Engineer: The target is the Immunity protein 35 domain-containing protein from Streptomyces.

Target sequence: MIEESRARELAAEFAKGKSSEMELAIAPEPPVRRGNVAYFACQSTEFLRTGNWRDMAIGNGPVAVDLVTGECHMLGAVEAAEMEL

Starting nanobody, numbered sequentially along its chain: EVQLVESGGGLVKPGGSLRLSCAASGFTFSKYIGAWFRQAPGKEREFVSAINDGGDTIYADSVKGRFTISRDNAKNSLYLQMNSLRAEDTAVYYCAAFRYGRGFFLFYYWGQGTLVTVSS

Predicted starting complex, target first:
Amino acid sequence: MIEESRARELAAEFAKGKSSEMELAIAPEPPVRRGNVAYFACQSTEFLRTGNWRDMAIGNGPVAVDLVTGECHMLGAVEAAEMEL
Amino acid sequence: EVQLVESGGGLVKPGGSLRLSCAASGFTFSKYIGAWFRQAPGKEREFVSAINDGGDTIYADSVKGRFTISRDNAKNSLYLQMNSLRAEDTAVYYCAAFRYGRGFFLFYYWGQGTLVTVSS
């Protein structure tokens, strides 16, 4: 199984590739673990720096990392709500 | 039971207007950021507008100047006034209410959507 620190690196790299409007980053808090998947909170780099709600990326969800394969995907806000994340 | 129920969608000609409503129940809507999203066929759901608990607003660039978000916390309601409608505004429009839950995880409630069709 991939260690959390490596999974966070994979999630961060994935998040950088996902948005053309805002630079996205992985928040510093621990991931939520559900089985073999780690969910990392994702938000704009600027919002993480400023806390200003106008800098917030809205509508994205967390980055899921499969701890067995290293595969990443980003949840939509709908999917994240259904999973109670 | 939490519900967000959208209404006011329909068919309108380009240049026309529609007003969408969203009725919230089962939670304290006034403590949430209210938002509208839309999803056109074959596309990802995209952000349209948001209004925070203090009434401050954000708009996507594509709708700025044409759409106006508002809320009535006494009625647990969220609104979207859509003016100067264009064909590219055709989508299912979703009401959402969200806030930060744990840390930077966003917590959302979603409505089921209302269809807006802008066509000649």
């Amino acid at each position: 199984m991939i260690e959390e620190s490596r999974a966070r690196e994979l999630a961060a790299e994935f998040a950088k590739g996902k948005s053309s409007e805002m630079e996205l980053a992985i928040a510093p808090e621990p991931p939520v673990r559900r089985g073999n998947v780690a969910y990392f909170a994702c938000q704009s780099t600027e919002f993480l720096r400023t806390g200003n709600w106008r800098d917030m990326a809205i509508g994205n969800g967390p980055v899921a990392v499969d701890l067995v394969t290293g595969e990443c995907h980003m949840l939509g806000a709908v999917e994240a709500a259904e999973m109670e994340l | 039971e939490v519900q967000l129920v959208e209404s006011g969608g329909g068919l309108v000609k380009p240049g026309g207007s529609l007003r969408l409503s969203c009725a919230a129940s089962g939670f304290t809507f006034s403590k949430y950021i209210g938002a509208w999203f839309r999803q056109a066929p074959g596309k990802e759901r995209e952000f349209v507008s948001a209004i925070n608990d203090g009434g401050d607003t954000i708009y996507a660039d594509s709708v700025k100047g044409r759409f106006t978000i508002s809320r009535d916390n006494a009625k647990n309601s969220l609104y979207l006034q859509m003016n100067s409608l264009r064909a590219e505004d055709t989508a299912v429009y979703y009401c959402a209410a969200f806030r930060y839950g744990r840390g930077f995880f966003l917590f959302y409630y979603w409505g089921q959507g209302t269809l807006v069709t802008v066509s000649s």

Analyst: All structures and binding outcomes here are predicted by a model, not measured.

Engineer: What does I51Q/R102L do to the binder? Ile51 in CDR2 grazes target Trp53, and Arg102 in CDR3 brushes target Glu29, Pro30 and Val32.

Analyst: Predicted affinity falls sharply, so the starting design remains the current lead. No reliable pose emerges, and such light contacts don't explain the drop.

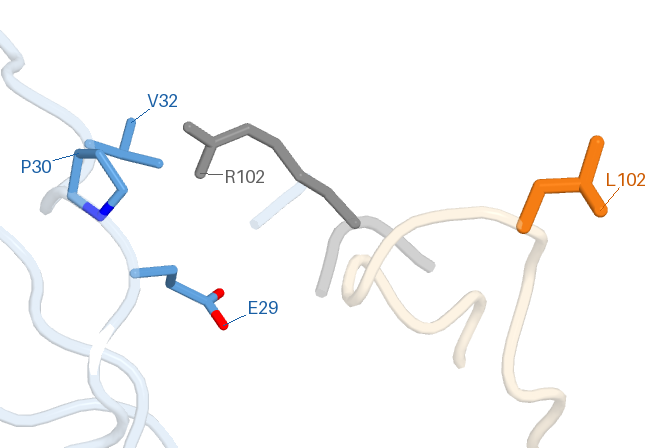
R102L overlaid on the earlier pose near target Glu29, Pro30 and Val32, with the old side chain gray, the new orange and target residues blue. In every panel, a dashed line is a polar contact in that particular model; the description keeps to bonds found in a majority of the models.

Engineer: And T57S/G103N/Y108N? CDR2's Thr57 makes a backbone hydrogen bond to target Arg54. In CDR3, Gly103 skims target Glu29, while Tyr108 rests on target Ala77 and hydrogen-bonds to Gly59's backbone.

Analyst: This candidate comes out behind in the prediction, with its placement uncertain. Asparagine may be too short to replace the tyrosine's bond, though any of the swaps could contribute.

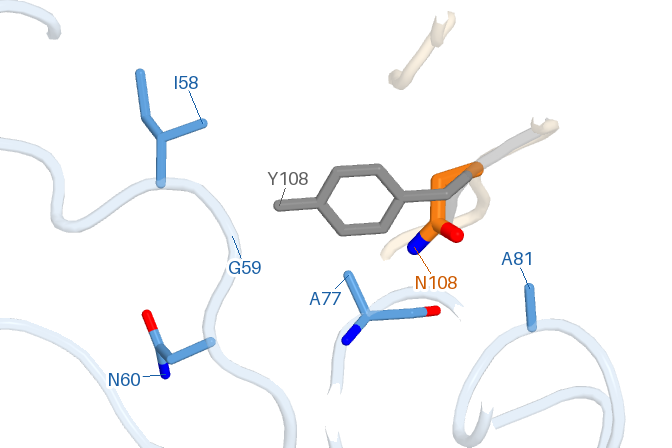
Y108N overlaid on the earlier pose, near target Gly59 and Ala77.

Engineer: What about I51T/Y100F/F105W? CDR3's Tyr100 hydrogen-bonds to target Gln43 and contacts target Phe47 and Met56. Binder Phe105 sits among target Glu29, Val32, Tyr39, Phe40, Ala41, Pro62 and Leu85.

Analyst: Predicted affinity is about level, so the current lead stays. Thr51 still grazes Trp53, Phe100 loses only the hydrogen bond, and Trp105 keeps every partner except Glu29. Aromatic packing seems to matter more here than the tyrosine's hydroxyl.

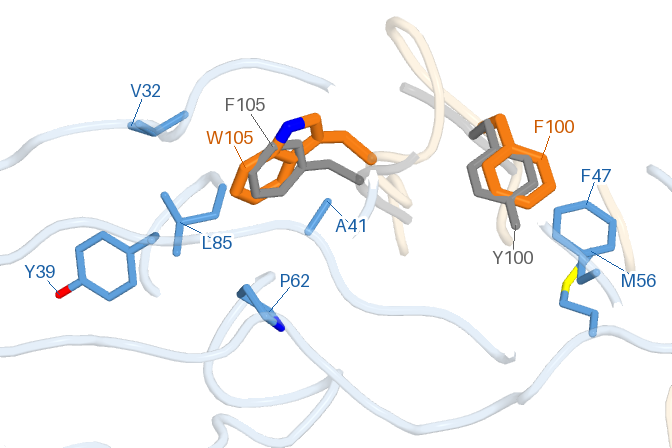
F105W and Y100F with target Val32, Phe47, Met56 and Pro62.

Engineer: How does F104L/Y108M fare? Besides Tyr108, it replaces CDR3's Phe104, which lies against target Ala27, Pro28, Glu29, Phe47 and Leu48, with a backbone hydrogen bond to Glu29.

Analyst: It is less likely to bind, by the model, and has no dependable pose. Methionine lacks the hydroxyl to bond with target Gly59, a possible cause that can't be separated from F104L.

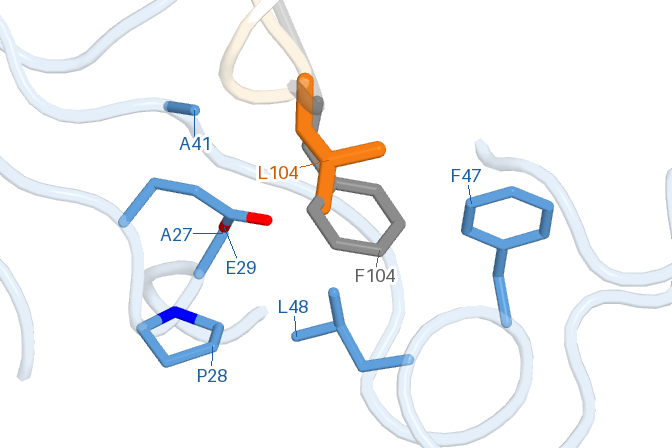
F104L beside target Glu29, Phe47 and Leu48.

Engineer: Take I51L/D56T/I58V, all in CDR2. Asp56 contacts and hydrogen-bonds to target Trp53 and forms a salt bridge with target Arg54. Binder Ile58 leans on both.

Analyst: That lands far behind the current lead in the prediction, without a trustworthy pose. Neutral threonine cannot keep the salt bridge, which makes it a plausible culprit.

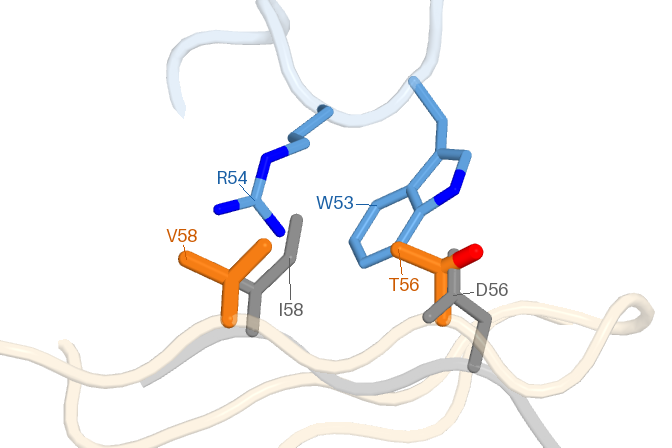
D56T and I58V with target Trp53 and Arg54.

Engineer: What happens with G54D/T57S/F104G? CDR2's Gly54 has no lasting contact, Thr57 bonds to target Arg54, and Phe104 covers the patch around target Glu29 and Leu48.

Analyst: Predicted affinity rises, and this becomes the current lead. Asp54 finds no steady partner, Ser57 keeps the backbone bond, and Gly104 only skims the surface. Binder Leu106 and Phe107 now meet target Met56 and Leu85, respectively, while Tyr100 loses target Gln43 and Met56, and Phe105 loses Glu29. Glycine's flexibility may let CDR3 resettle, but no swap can take sole credit.

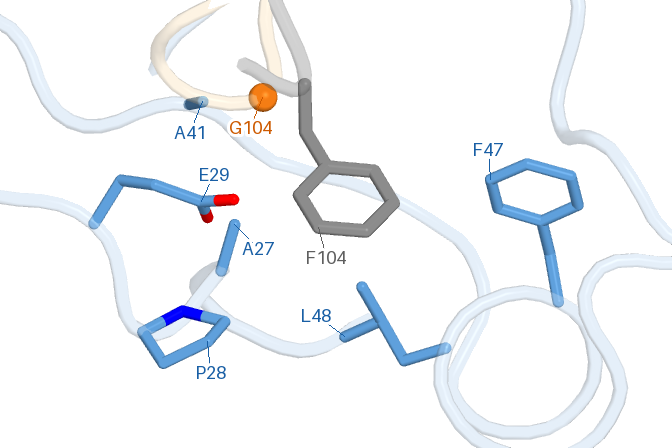
F104G near target Ala27, Glu29, Phe47 and Leu48.

Engineer: From there, what of I58L/G103N/Y108N? Binder Ile58 contacts target Trp53 and Arg54, Gly103 brushes target Glu29 and Ala41, and Tyr108 holds target Gly59 and Ala77.

Analyst: Predicted affinity falls. Leu58 loses Trp53, Asn108 loses the Gly59 bond, and Asn103 makes only glancing contacts. Binder Phe105 regains target Tyr39, but Leu106 loses target Met56, and framework Phe37 and Phe47 leave target Gly59 and Ile58. A looser fit on that target loop may be the cost.

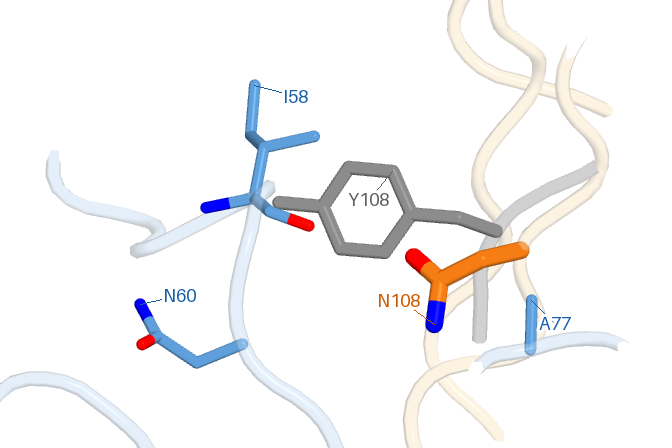
Y108N near target Ile58, Asn60 and Ala77, with the old binder overlaid on the new pose.

Engineer: And I33M/I51Q? Ile33 in CDR1 presses against target Trp53, which Ile51 only grazes.

Analyst: The prediction is essentially a tie, so neither swap is kept. Gln51 remains peripheral. Met33 keeps Trp53 and reaches target Met56, but binder Phe98 loses Met56, perhaps cancelling the gain.

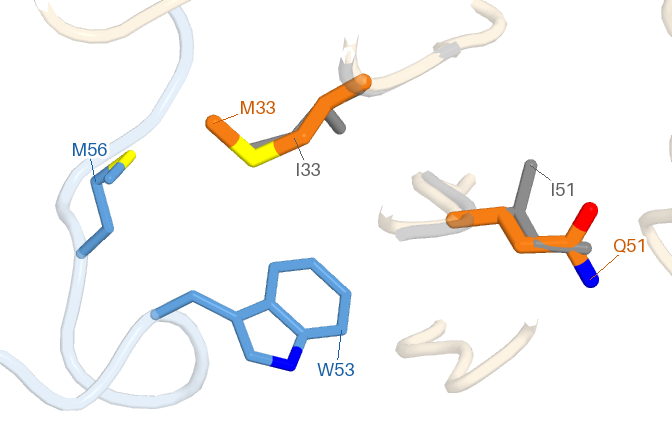
I33M and I51Q with target Trp53 and Met56.

Engineer: What does N52D do alone? CDR2's Asn52 also rests on target Trp53.

Analyst: It comes out behind in the prediction. Asp52 keeps that contact and adds a hydrogen bond, but binder Asp56 loses its bond and packing with Trp53 and leans on target Arg54. The two carboxylates may repel each other or compete for the tryptophan's single ring NH.

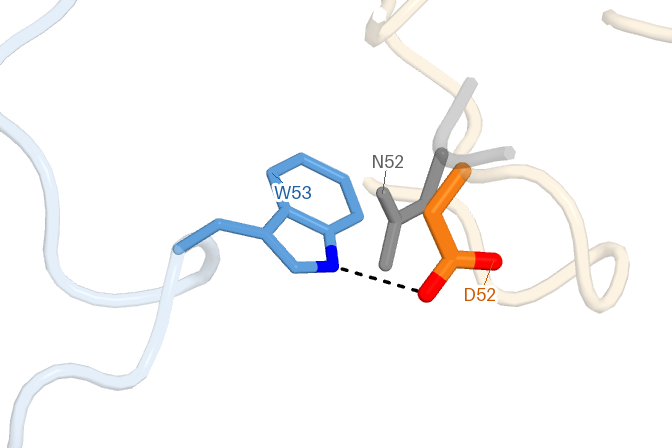
N52D beside target Trp53.

Engineer: Consider I58V/F98G/L106Y. Binder Ile58 lies on target Trp53 and Arg54. In CDR3, Phe98 contacts target Met56 and Ile58, and Leu106 shares Met56.

Analyst: Binding is much less likely, by the model, and no clear pose forms. Removing the phenylalanine ring could leave a cavity, and tyrosine could crowd its neighbors, but their effects aren't separated.

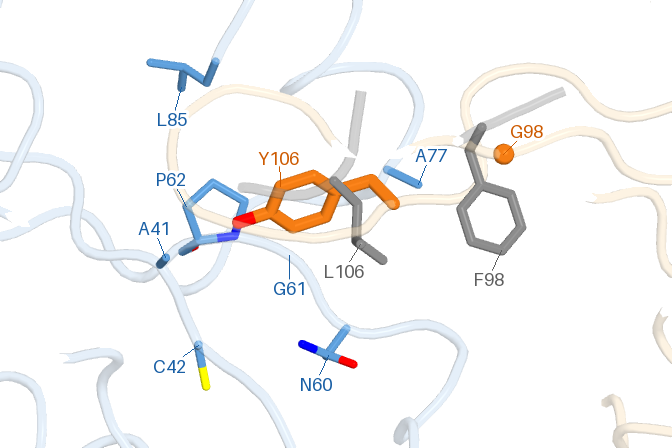
L106Y and F98G with target Asn60, Pro62 and Ala77.

Engineer: How about D56I alone, replacing the aspartate that bonds to target Trp53 and Arg54?

Analyst: Predicted affinity falls steeply, leaving no credible pose. Isoleucine's side chain offers neither charge nor a hydrogen-bond acceptor, which suggests those polar links matter.

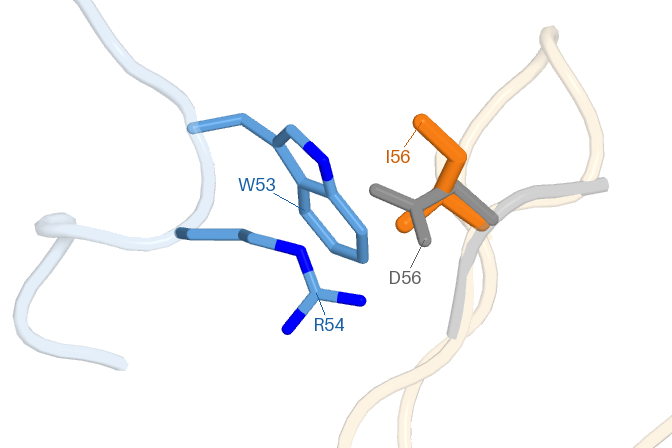
D56I overlaid on the earlier pose, beside target Trp53 and Arg54.

Engineer: And N52D/S57T/Y108N? Asn52 touches target Trp53, Ser57 bonds to target Arg54, and Tyr108 engages target Gly59 and Ala77.

Analyst: This candidate finishes far behind in the prediction and can't be placed reliably. N52D is already unfavorable alone, and shortening Tyr108 may weaken a second patch.

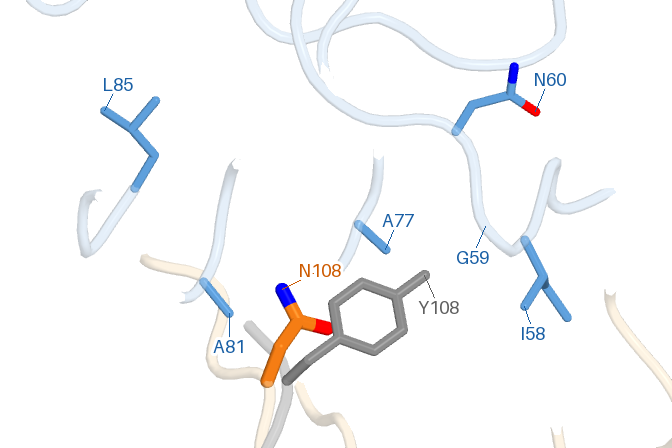
Y108N overlaid on the earlier pose, near target Gly59, Ala77 and Leu85.

Engineer: What if D56W puts an aromatic ring where the aspartate meets target Trp53 and Arg54?

Analyst: There is a large fall in predicted affinity, with no settled pose. Like isoleucine, tryptophan gives up the salt bridge, so the site seems to want a small acidic residue.

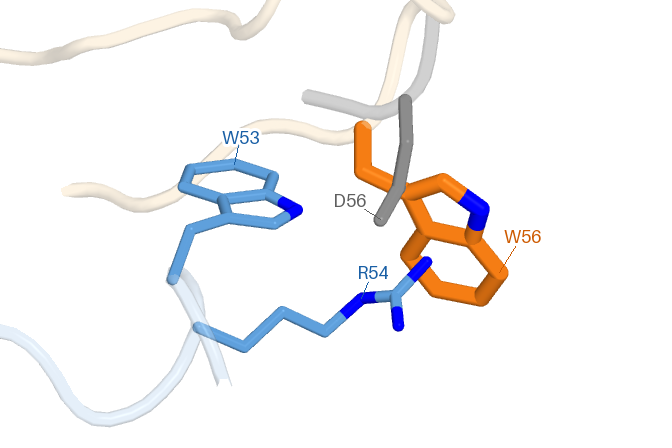
D56W with target Trp53 and Arg54.

Engineer: How does A50V/F105L compare? CDR2's Ala50 sits against target Trp53, and Phe105 against target Val32, Phe40, Ala41, Pro62 and Leu85.

Analyst: By the model, it is far less likely to bind than the current lead. Without a convincing pose, I can only infer that valine crowds Trp53, leucine underfills the hydrophobic patch, or both.

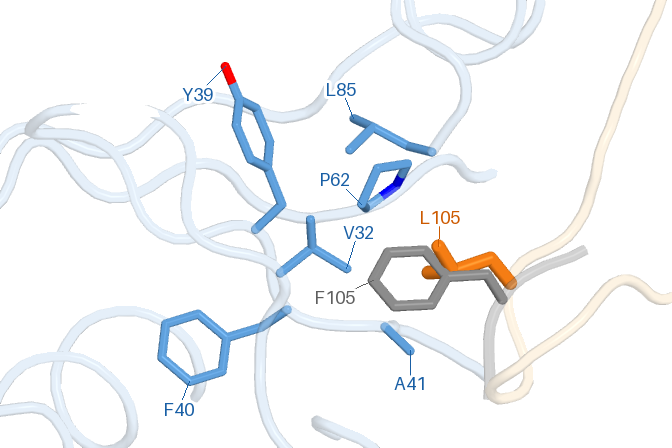
F105L among target Val32, Phe40, Pro62 and Leu85.

Engineer: What about I33L, where the isoleucine contacts target Trp53?

Analyst: It comes out ahead in the prediction and becomes the current lead. Leu33 touches the same tryptophan, so the contacts don't explain the gain. Its shape may suit the ring better than that of isoleucine or methionine.

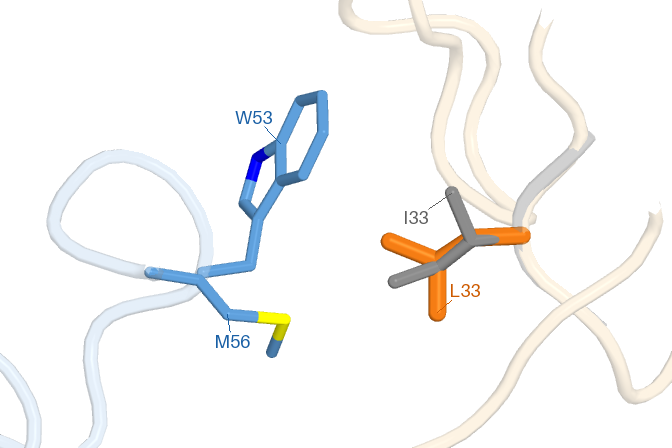
I33L near target Trp53 and Met56.

Engineer: And L33Y/N52F/L106Q? Leu33 and Asn52 both touch target Trp53, while Leu106 meets target Met56.

Analyst: Predicted affinity falls a long way, and the pose is unresolved. Two added rings may overcrowd Trp53, and polar glutamine may suit Met56 poorly.

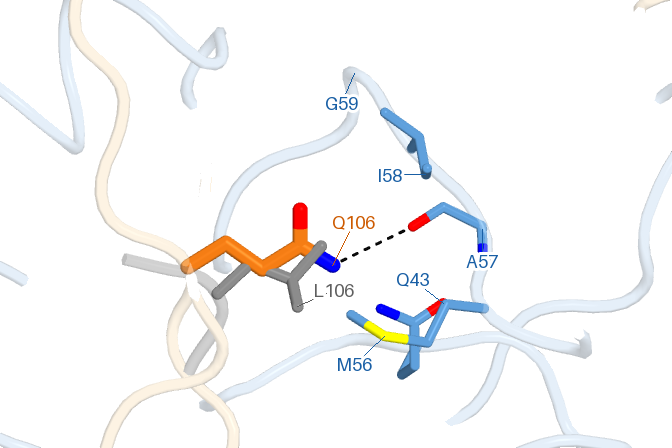
L106Q near target Gln43, Met56 and Ile58.

Engineer: What comes of I58K/R102E? Binder Ile58 rests on target Trp53 and Arg54, and Arg102 now has no persistent contact.

Analyst: Predicted affinity rises, making this the current lead. Lys58 keeps both contacts, reaches target Ile58, and hydrogen-bonds to the backbones of target Arg54 and Met56. Lysine's long chain can pack while its amine bonds to carbonyls, a likely explanation. Glu102 has no steady partner, though its reversed charge could contribute.

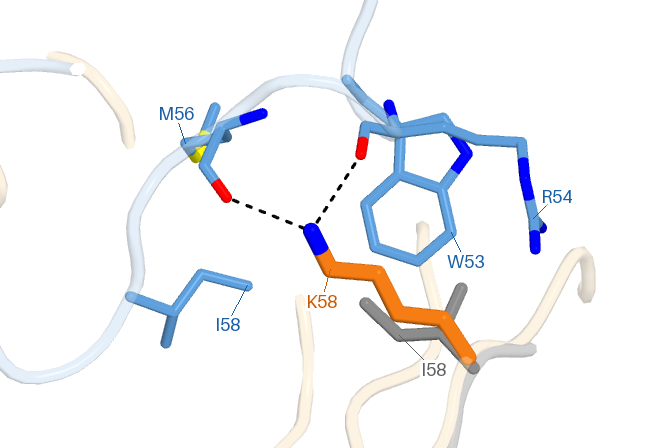
I58K with target Trp53, Arg54, Met56 and Ile58.

Engineer: Which design is best overall?

Analyst: That one, carrying I33L/G54D/T57S/I58K/R102E/F104G. It comes out far ahead of the start in the prediction, with moderate confidence in its interface.

Final sequence: EVQLVESGGGLVKPGGSLRLSCAASGFTFSKYLGAWFRQAPGKEREFVSAINDDGDSKYADSVKGRFTISRDNAKNSLYLQMNSLRAEDTAVYYCAAFRYGEGGFLFYYWGQGTLVTVSS

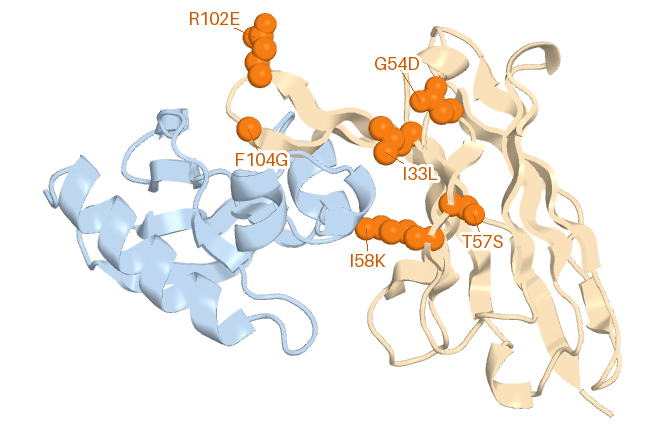
The final complex, target pale blue and binder pale orange, with side chains that differ from the start as orange spheres.

Engineer: So what does this target want from a binder?

Analyst: The predictions favor a close fit around target Trp53 and Arg54: leucine at binder position 33, small Ala50, neutral Asn52, acidic Asp56, and Lys58 reaching the target backbone. In CDR3, they favor an aromatic ring at 105 on the patch around target Val32 and Pro62, hydrophobic Phe98 and Leu106 on target Ile58 and Met56, and Tyr108 bonding to target Gly59. Position 104 needs no ring. Framework Phe37, Phe47, Arg45 and Trp110 add packing around target Ile58 and Val78.

The clearest things to avoid are a hydrophobic residue at binder position 56 and another aspartate at 52. The predictions also disfavor added bulk around Trp53 and replacing the rings at 98, 105 or 108 with nonaromatic residues, although that evidence comes only from combined swaps.